Residue replacements in an antibody Fv against a carbonic anhydrase

The target is a carbonic anhydrase from Chloroflexota: MSKQQLPVIHCDALVVHCMDYRLQKFIQPWITVRFGYDNFDIISLAGAVHDYEMILKYVQMAVQIHNIGTVCLINHEDCRSYGKEGTYKRHKHDLQDAQNKIKALFPHLKVETFFLHLDGTFEPIS

The starting Fv, numbered sequentially along its heavy (H:) and light (L:) chains, with target residues left unprefixed, is: VH: DVQLQESGPSLVKPSQTLSLTCSVTGDSSTFNLYSWIRKFPGNRLEYMGYVNSLGYTDYNPSLKSRISITRDTSKNQYYLDLNSVTTEDTATYYCANLFKPYWGQGTLVTVSA VL: DIVLTQSPATLSVTPGNSVSLSCRASQSVDITVHWYQQKSHESPRLLIKYNDDLESGIPSRFSGSGSGTDFTLSINSVETEDFGMYFCQQQNEVPFTFGGGTKLEIK

Predicted complex (target, then binder):
């Protein structure tokens, strides 16, 4: 009995962002322009990388199911999940920490990080 | 409470393989990465490589031809094999998770004829 | 490989005085520099992560500053328990290199 080749199911990216309703008008068009229709998974959760362990489970799932090549992490200004600790510096540290950890766990992934301002500016974090 | 303990021979002859074990207790995390680091007699630290809980490895290019890092998830143990050792491989060897971080106590390995 | 150069190699200080330890990277590591302390016969202990984020349980007399290629660990009012080796480490890219260390000793 010969082994059949299974079809490859693929999208390019997983995008992780906050559920904050004020920002979806910026996030949804931006993701679509960046990755294209039908070409990305989305996780919308409170605080985005603030819940790092949950994000990891979905990164693994997207790799296994959709063979993604890119993870895009988006934190934002005035995040209520962070509360008073949600300074720009804290967000930058958390994004870079998540990036470094994910790259070490999934060495084949490109990990992009952004800080989204309330005015709709996507600031790259490197 | 996470504990890391290195074990293995304290003396290895030149040209042989240095083999060490890192035993991990108290770590229930699903996603882990364990590294080997060594400290030479001049207090210089060298990152050797890692293996993660998903089976990926990375090795310092300076050691790439001689090093193998493996794991046994059922025993929660991580292994270092360093082939073709010389006296320059004499060092204190640590296992660590550099991202938490957690460090073992270290074990001195002397390479001598 | 990213080379981290620490200076001075040895720093002698009287307890109560303040010191600064330098770490210079051969190329930018942005802020992904960690500082460790290692006392004799002990494992390295993380003091500061990501340049300036003080690890939980570490005294506030320790602080970090810098970015890109130049990083500094400052110890305000050195205490006798602070003597030992100090290493910077970059975790921006593999291999995760360490600096050569600075020995902090009593004057």
């Amino acid at each position: 009995m010969s082994k059949q080749q299974l079809p490859v199911i693929h999208c390019d990216a997983l995008v992780v962002h906050c559920m904050d309703y004020r920002l979806q008008k910026f996030i949804q068009p931006w993701i679509t322009v960046r990755f294209g229709y039908d070409n990305f998974d989305i996780i919308s959760l409170a605080g985005a990388v603030h819940d790092y362990e949950m994000i990891l489970k979905y990164v693994q799932m997207a790799v296994q199911i959709h063979n993604i090549g890119t993870v895009c992490l988006i934190n934002h200004e005035d995040c209520r999940s962070y509360g008073k600790e949600g300074t720009y510096k804290r967000h930058k540290h958390d994004l870079q920490d998540a990036q470094n950890k994910i790259k070490a766990l999934f060495p084949h992934l490109k990990v992009e990080t952004f800080f989204l301002h309330l005015d709709g500016t996507f600031e790259p974090i490197s | 409470d996470v504990q890391l303990q290195e074990s293995g021979p304290s003396l290895v002859k030149p040209s042989q393989t240095l083999s060490l074990t890192c035993s991990v207790t108290g770590d229930s995390s699903t996603f882990n990465l364990y590294s080997w680091i060594r400290k030479f007699p001049g207090n210089r630290l060298e990152y050797m490589g890692y293996v993660n809980s998903l089976g990926y490895t990375d090795y310092n290019p300076s050691l790439k031809s001689r090093i193998s890092i493996t794991r046994d998830t059922s025993k929660n143990q991580y292994y270092l094999d360093l082939n073709s050792v010389t006296t320059e491989d004499t060092a204190t060897y640590y296992c660590a998770n550099l991202f938490k971080p957690y460090w073992g106590q270290g074990t001195l390995v002397t390479v001598s004829a | 490989d990213i080379v981290l150069t620490q200076s001075p190699a040895t720093l002698s200080v009287t307890p109560g005085n303040s010191v600064s330890l330098s770490c210079r990277a051969s190329q930018s590591v942005d802020i992904t520099v960690h500082w460790y302390q290692q006392k004799s016969h002990e494992s390295p202990r993380l003091l500061i992560k990501y340049n300036d984020d003080l690890e939980s349980g570490i005294p506030s007399r320790f602080s970090g500053s810098g970015s890109g290629t130049d990083f500094t660990l400052s110890i305000n009012s050195v205490e006798t328990e602070d003597f030992g080796m100090y290493f910077c480490q970059q975790q921006n890219e593999v291999p995760f290199t360490f600096g050569g260390g600075t020995k902090l000793e009593i004057k």

All structures and binding changes described here are computational predictions, not experimental observations.

Variant 1 combines H:Tyr50Arg, H:Tyr56Phe, L:Asp30Trp and L:Asn92Glu. In the starting design, the initial parent, H:Tyr50 hydrogen-bonds to the Ala104 backbone, H:Tyr56 rests against Pro107 and His108, L:Asp30 hydrogen-bonds to Gln96, and L:Asn92 grazes Lys103. If we introduce these replacements, predicted binding is much looser. No reliable pose emerges, so contacts cannot explain the loss.

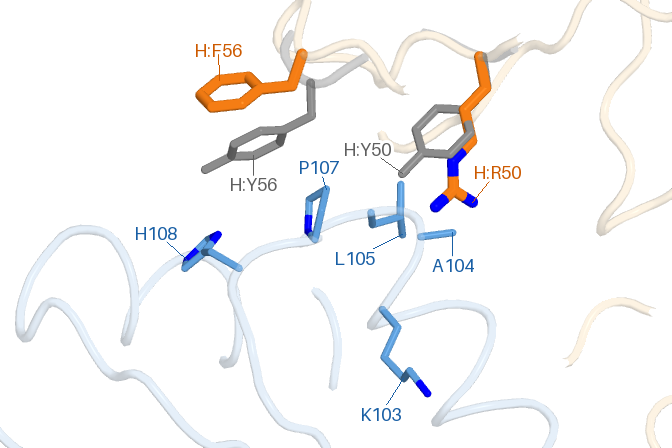
H:Tyr56Phe and H:Tyr50Arg overlaid on the parent's pose near Ala104, Pro107 and His108, with old side chains gray, new ones orange and target residues blue. The close-ups each come from a single predicted structure, whose polar contacts are dashed; the description keeps to bonds found in a majority of the models.

Variant 2 carries H:Phe31Ile, H:Leu33Ala, H:Tyr56Phe and L:Thr32Ala. In CDR-H1, H:Phe31 lies against Leu56, Lys57, Gln60 and Leu105, and H:Leu33 against Ala104; H:Tyr56 meets Pro107 and His108, and L:Thr32 brushes Asn100. Per the model, the set probably lowers affinity greatly. The pose is uncertain, but shrinking two hydrophobic CDR-H1 side chains may remove useful packing.

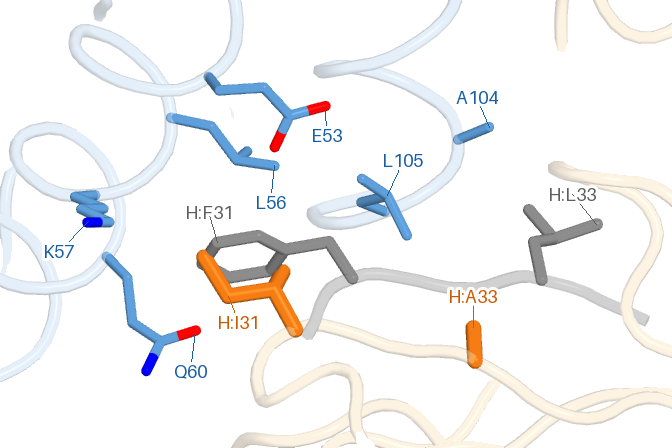
H:Phe31Ile and H:Leu33Ala with Leu56, Lys57, Gln60, Ala104 and Leu105.

Variant 3 is L:Tyr50Ser alone. This CDR-L2 tyrosine lies on Gln96 and Asp97 and hydrogen-bonds to Asp97 and Asn100. What the replacement does is sharply reduce predicted binding. The Fv cannot be placed with confidence; serine is presumably too short to cover this stretch of helix or reach the same partners.

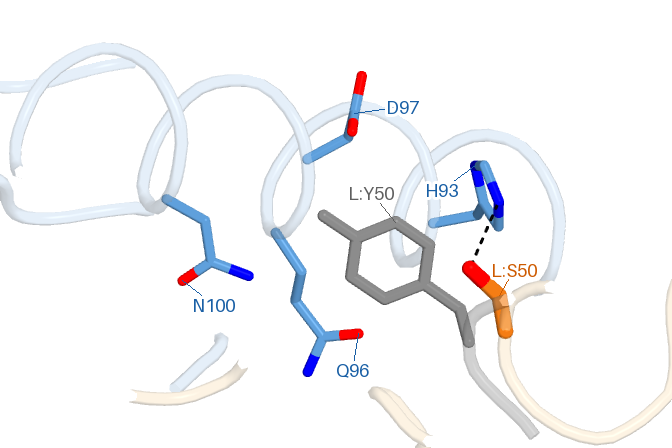
L:Tyr50Ser with His93, Gln96, Asp97 and Asn100.

Variant 4 combines H:Phe31Met, L:Asp30Leu, L:Thr32Tyr and L:Asp53Ala. These replace the ring beside Leu56 and Leu105, a hydrogen-bond partner of Gln96, and marginal contacts with Asn100 and His93, respectively. Modeling suggests that the binder loses much of its affinity. Without a dependable pose, the cause stays unresolved.

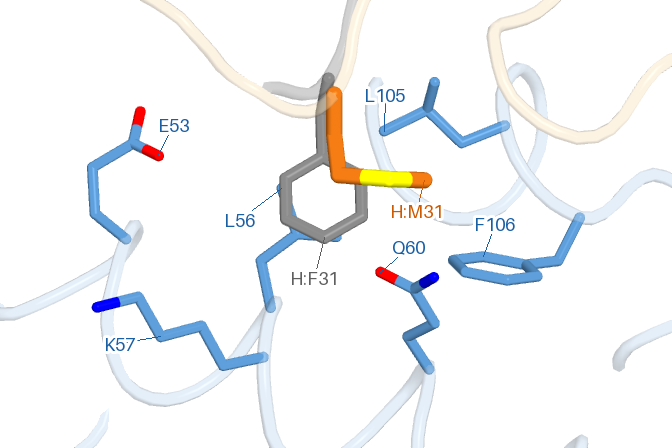
H:Phe31Met with Leu56, Lys57, Gln60 and Leu105.

Variant 5 pairs H:Leu33Val with L:Ile31Thr in CDR-L1. The leucine touches Ala104 and the isoleucine touches Gln96. If we introduce both, predicted binding is much tighter, and this variant becomes the parent. H:Val33 contacts Leu105 as well as Ala104, and L:Thr31 hydrogen-bonds to Gln96 in place of L:Asp30. Nearby, L:Asp52 gains a backbone hydrogen bond with Lys89, and L:Asp53 a hydrogen bond to His93. A hydroxyl plausibly suits the glutamine amide better than a hydrocarbon does, though neither replacement can be credited alone.

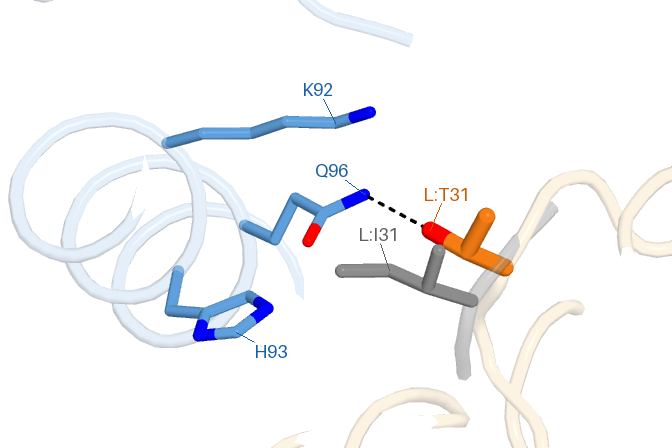
L:Ile31Thr with Lys92, His93 and Gln96.

Variant 6 carries H:Asn52Ser, H:Tyr56Asn, H:Phe99Trp and L:Tyr50Ala. In the parent, H:Asn52 hydrogen-bonds to the backbone of Ala104 and Leu105, H:Tyr56 meets Pro107, H:Phe99 covers Asn100, Lys101 and Ala104, and L:Tyr50 engages Gln96, Asp97 and Asn100. Per the model, the combination probably lowers affinity greatly. H:Trp99 keeps the same partners, H:Asn56 bonds to the Leu105 backbone, and CDR-H1 gains bonds to Glu53 and Lys101. However, H:Ser52 and L:Ala50 lack their predecessors' hydrogen bonds, and H:Tyr50 and L:Thr31 lose theirs, which likely outweighs the gains.

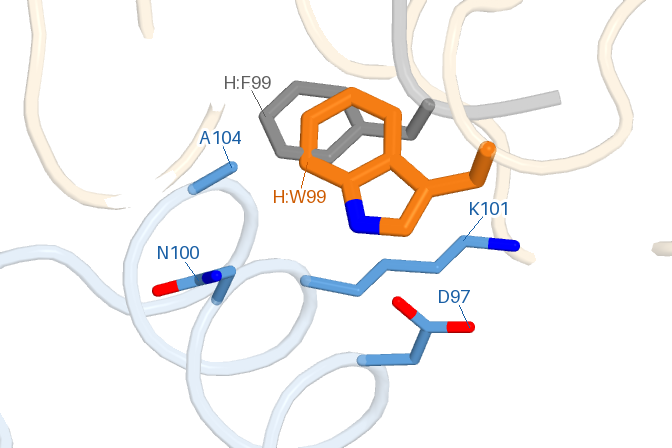
H:Phe99Trp with Asp97, Asn100, Lys101 and Ala104.

Variant 7 pairs H:Leu54Met with L:Asp52Glu. The leucine sits against Leu105 and Phe106, while the aspartate hydrogen-bonds with Lys89 and His93. The predicted effect of the pair is to reduce binding. H:Met54 trades Leu105 for Gln60, and L:Glu52 forms a salt bridge to Lys89 but gives up both hydrogen bonds. Either exchange could be responsible.

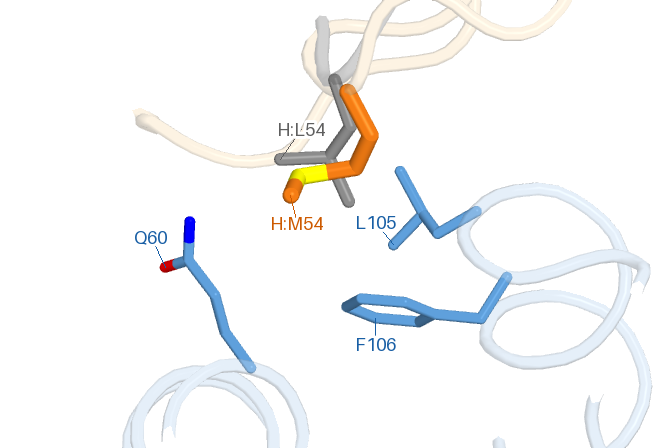
H:Leu54Met with Gln60, Leu105 and Phe106.

Variant 8 combines H:Ser29Asn, H:Phe31Leu, H:Leu54Asn and L:Tyr50Ile. H:Ser29 has no persistent partner, H:Phe31 and H:Leu54 share the patch around Leu105, and L:Tyr50 bonds to Asp97 and Asn100. Modeling suggests a large loss of affinity. H:Leu31 no longer reaches Lys57, H:Asn54 only skims Leu105 and Phe106, and L:Ile50 swaps the tyrosine's hydrogen bonds for a backbone bond with His93. Thinner packing and lost polar contacts may both contribute.

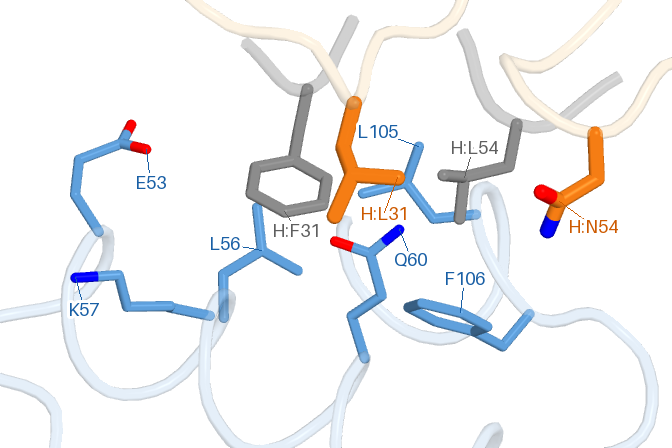
H:Phe31Leu and H:Leu54Asn with Leu56, Lys57, Gln60, Leu105 and Phe106.

Variant 9 is H:Leu54Phe alone, at the CDR-H2 position touching Leu105 and Phe106. If we introduce it, the model shows tighter binding, and this variant becomes the parent. H:Phe54 keeps both contacts and adds Gln60, while L:Asp52 settles against Lys89. The larger ring probably spans a mostly hydrophobic patch that leucine and methionine each cover only in part.

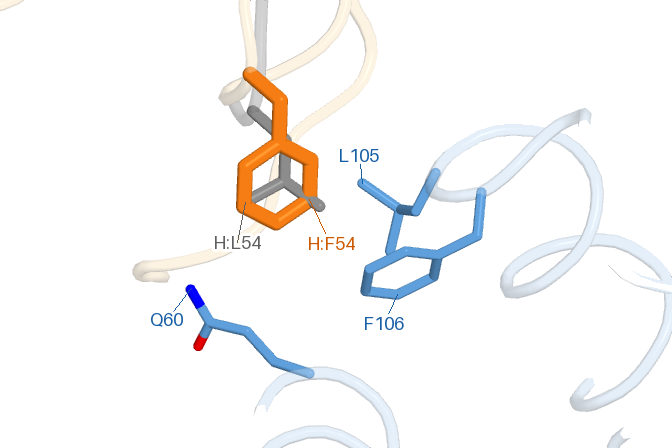
H:Leu54Phe with Gln60, Leu105 and Phe106.

Variant 10 carries H:Tyr50Met, H:Phe99Tyr, L:Thr31Tyr and L:Tyr50Ser. Both original heavy-chain residues contact Ala104, and the light-chain pair hydrogen-bonds to Gln96, Asp97 and Asn100. Per the model, affinity probably falls steeply. The pose shifts: H:Met50 meets Pro107, H:Tyr99 retains only Ala104, L:Tyr31 grazes Gln99, and L:Ser50 has no lasting contact. The loss is consistent with that from L:Tyr50Ser alone, although the other replacements may add to it.

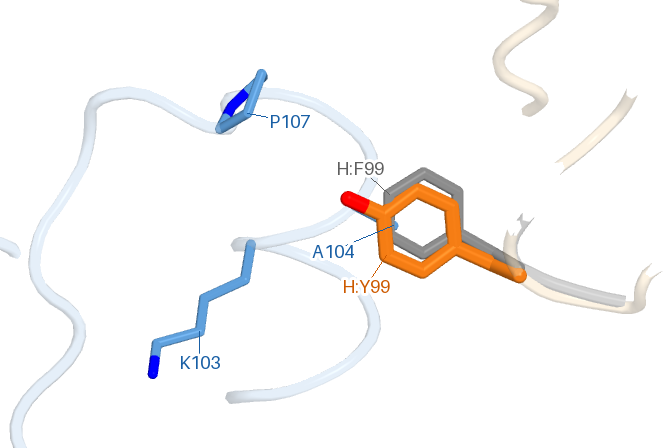
H:Phe99Tyr with Lys103, Ala104 and Pro107, with the parent overlaid on the variant's pose.

Variant 11 combines H:Tyr34Trp, L:Asp30Ser, L:Thr31Ile and L:Gln91Met. H:Tyr34 makes no stable target contact, L:Asp30 touches Ser126, and L:Thr31 and L:Gln91 hydrogen-bond to Gln96 and Asn100, respectively. What the set does is greatly reduce computed binding. L:Ser30 gains a bond to the Ser126 backbone, but L:Ile31 and L:Met91 make only glancing contacts. Their nonpolar side chains appear poorly matched to the two target amides.

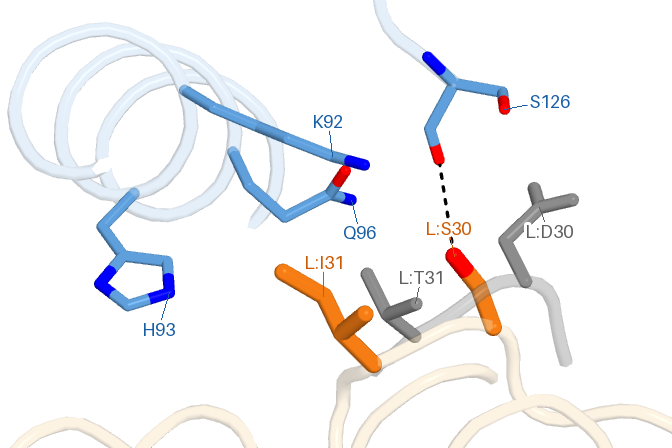
L:Thr31Ile and L:Asp30Ser with Lys92, His93, Gln96 and Ser126.

Variant 12 pairs L:Tyr50Glu with L:Asp52Gly. The tyrosine contacts His93, Gln96, Asp97 and Asn100, and the aspartate contacts Lys89 and His93. Modeling suggests that the binder loses substantial affinity. No trustworthy pose results, but glutamate could be repelled by Asp97, and glycine offers no side chain to Lys89 or His93.

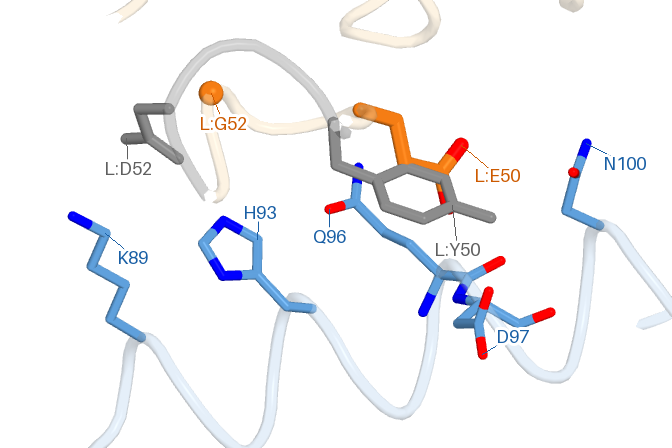
L:Tyr50Glu and L:Asp52Gly overlaid on the parent's pose near Lys89, His93, Asp97 and Asn100.

Variant 13 is H:Phe99Val alone, replacing the CDR-H3 ring that covers Asn100, Lys101 and Ala104. If we introduce it, expected binding is much looser. The binding geometry is uncertain; a short, branched valine probably cannot fill the space over this part of the helix.

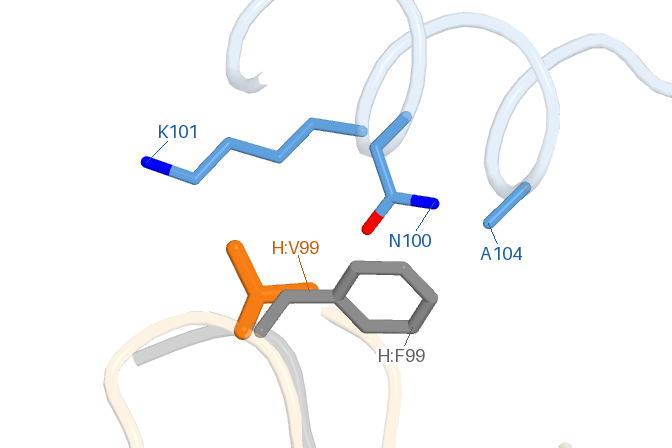
H:Phe99Val overlaid on the parent's pose near Asn100, Lys101 and Ala104.

Variant 14 isolates L:Asp52Glu, where the aspartate leans on Lys89 and hydrogen-bonds with it and His93. Per the model, the replacement probably lowers affinity. L:Glu52 still touches Lys89 and forms a salt bridge with it, but both hydrogen bonds disappear, as in variant 7. Since the charge is unchanged, the extra methylene likely moves the carboxylate out of register with His93.

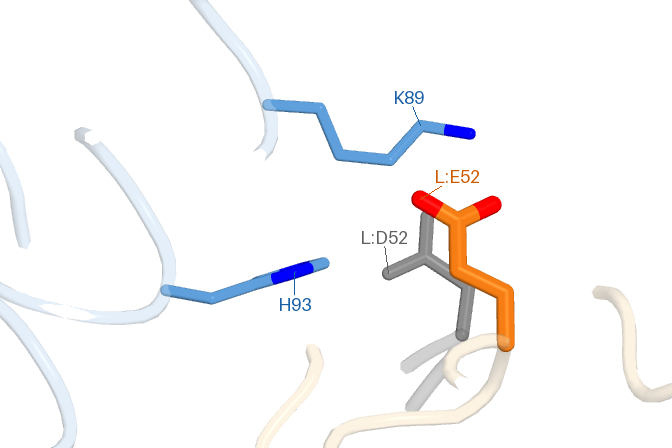
L:Asp52Glu with Lys89 and His93.

Variant 15 pairs L:Tyr50Phe with L:Asp52Tyr. The parent's tyrosine hydrogen-bonds to Asp97 and Asn100, and its aspartate to Lys89 and His93. What the pair does is strongly reduce modeled binding. With no reliable placement, the missing hydroxyl and the exchange of a small acid for a bulky ring both remain possible causes.

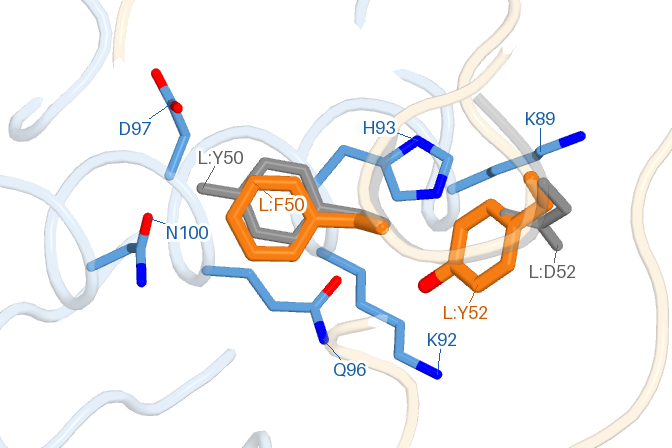
L:Tyr50Phe and L:Asp52Tyr overlaid on the parent's pose near Lys89, His93, Asp97 and Asn100.

Variant 16 pairs H:Phe31Tyr with H:Tyr50Thr. H:Phe31 lies against Leu56, Lys57, Gln60 and Leu105, while H:Tyr50 touches Ala104 and bonds to its backbone. Modeling suggests a large drop in affinity. The pose is unresolved. Threonine may be too short to reach Ala104, but this variant cannot separate the two effects.

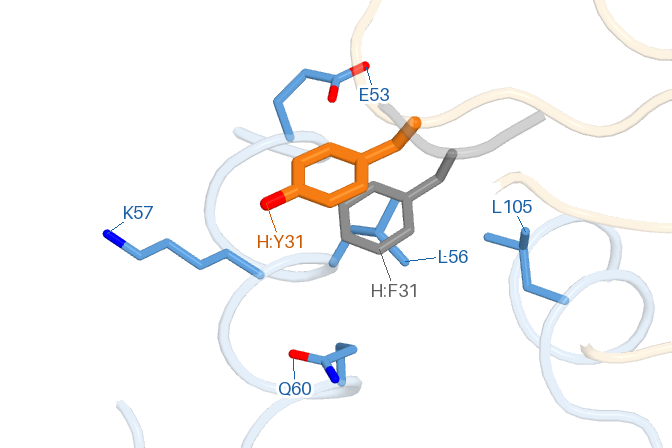
H:Phe31Tyr with Leu56, Lys57, Gln60 and Leu105.

Variant 17 combines H:Phe31Tyr, H:Lys100Glu, H:Pro101Gly and L:Gln91Asn. H:Phe31 occupies the patch that includes Gln60, the two CDR-H3 residues lack stable target contacts, and L:Gln91 hydrogen-bonds to Asn100. If we introduce all four, predicted binding is tighter, and the replacements are kept. H:Tyr31 hydrogen-bonds to Gln60 and H:Glu100 forms a salt bridge with Lys101, while H:Gly101 has no steady partner and L:Asn91 only brushes Asn100. Salt bridges also appear from L:Lys49 to Asp97 and from L:Asp52 to Lys89, the latter replacing a backbone hydrogen bond, and L:Asn92 gains a backbone bond with Lys103. Better charge matching plausibly helps, though no replacement is isolated. Tolerance of H:Tyr31 here points to H:Tyr50Thr as the likelier liability in variant 16.

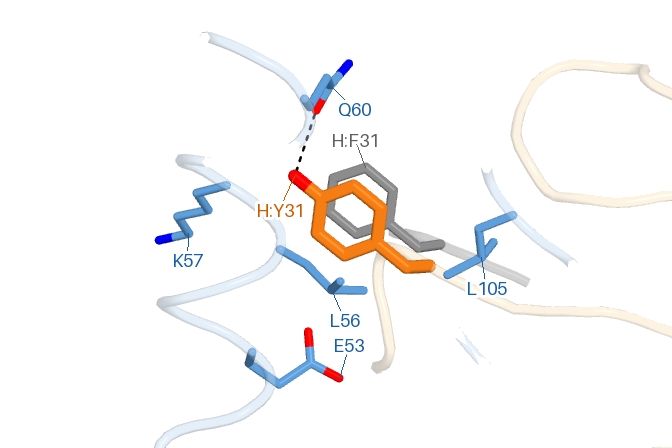
H:Phe31Tyr with Glu53, Leu56, Lys57, Gln60 and Leu105.

Variant 17 is the best design overall and is predicted to bind far better than the start. It carries H:Phe31Tyr, H:Leu33Val, H:Leu54Phe, H:Lys100Glu, H:Pro101Gly, L:Ile31Thr and L:Gln91Asn.

Its sequence is: VH: DVQLQESGPSLVKPSQTLSLTCSVTGDSSTYNVYSWIRKFPGNRLEYMGYVNSFGYTDYNPSLKSRISITRDTSKNQYYLDLNSVTTEDTATYYCANLFEGYWGQGTLVTVSA VL: DIVLTQSPATLSVTPGNSVSLSCRASQSVDTTVHWYQQKSHESPRLLIKYNDDLESGIPSRFSGSGSGTDFTLSINSVETEDFGMYFCQQNNEVPFTFGGGTKLEIK

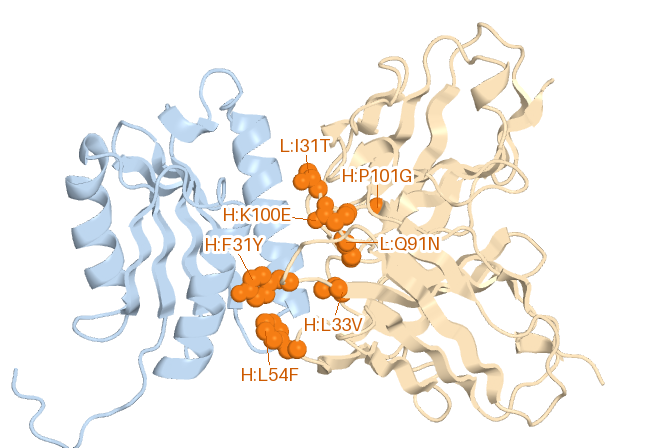
The whole final complex, with the target pale blue, the binder pale orange and side chains that differ from the start as orange spheres.

On the heavy chain, the predictions favor aromatic packing around Ala104, Leu105 and Phe106. Single replacements support H:Phe54 over leucine and H:Phe99 over valine. Combined replacements suggest, less directly, keeping a ring such as H:Tyr31 beside Leu56 and Gln60, a compact H:Val33 against Ala104 and Leu105, H:Tyr50 and H:Asn52 to hydrogen-bond with the target backbone, and an acidic H:Glu100 opposite Lys101.

On the light chain, they favor polar side chains of suitable length along the helix from Lys89 to Asn100: L:Tyr50 at Asp97, L:Asp52 between Lys89 and His93, and probably L:Thr31 at Gln96. They disfavor shrinking the interface aromatics, lengthening L:Asp52, and exchanging hydrogen-bonding groups for nonpolar ones. Every variant that replaces L:Tyr50 is predicted to bind far more weakly, and a new salt bridge does not necessarily repay the hydrogen bonds it displaces.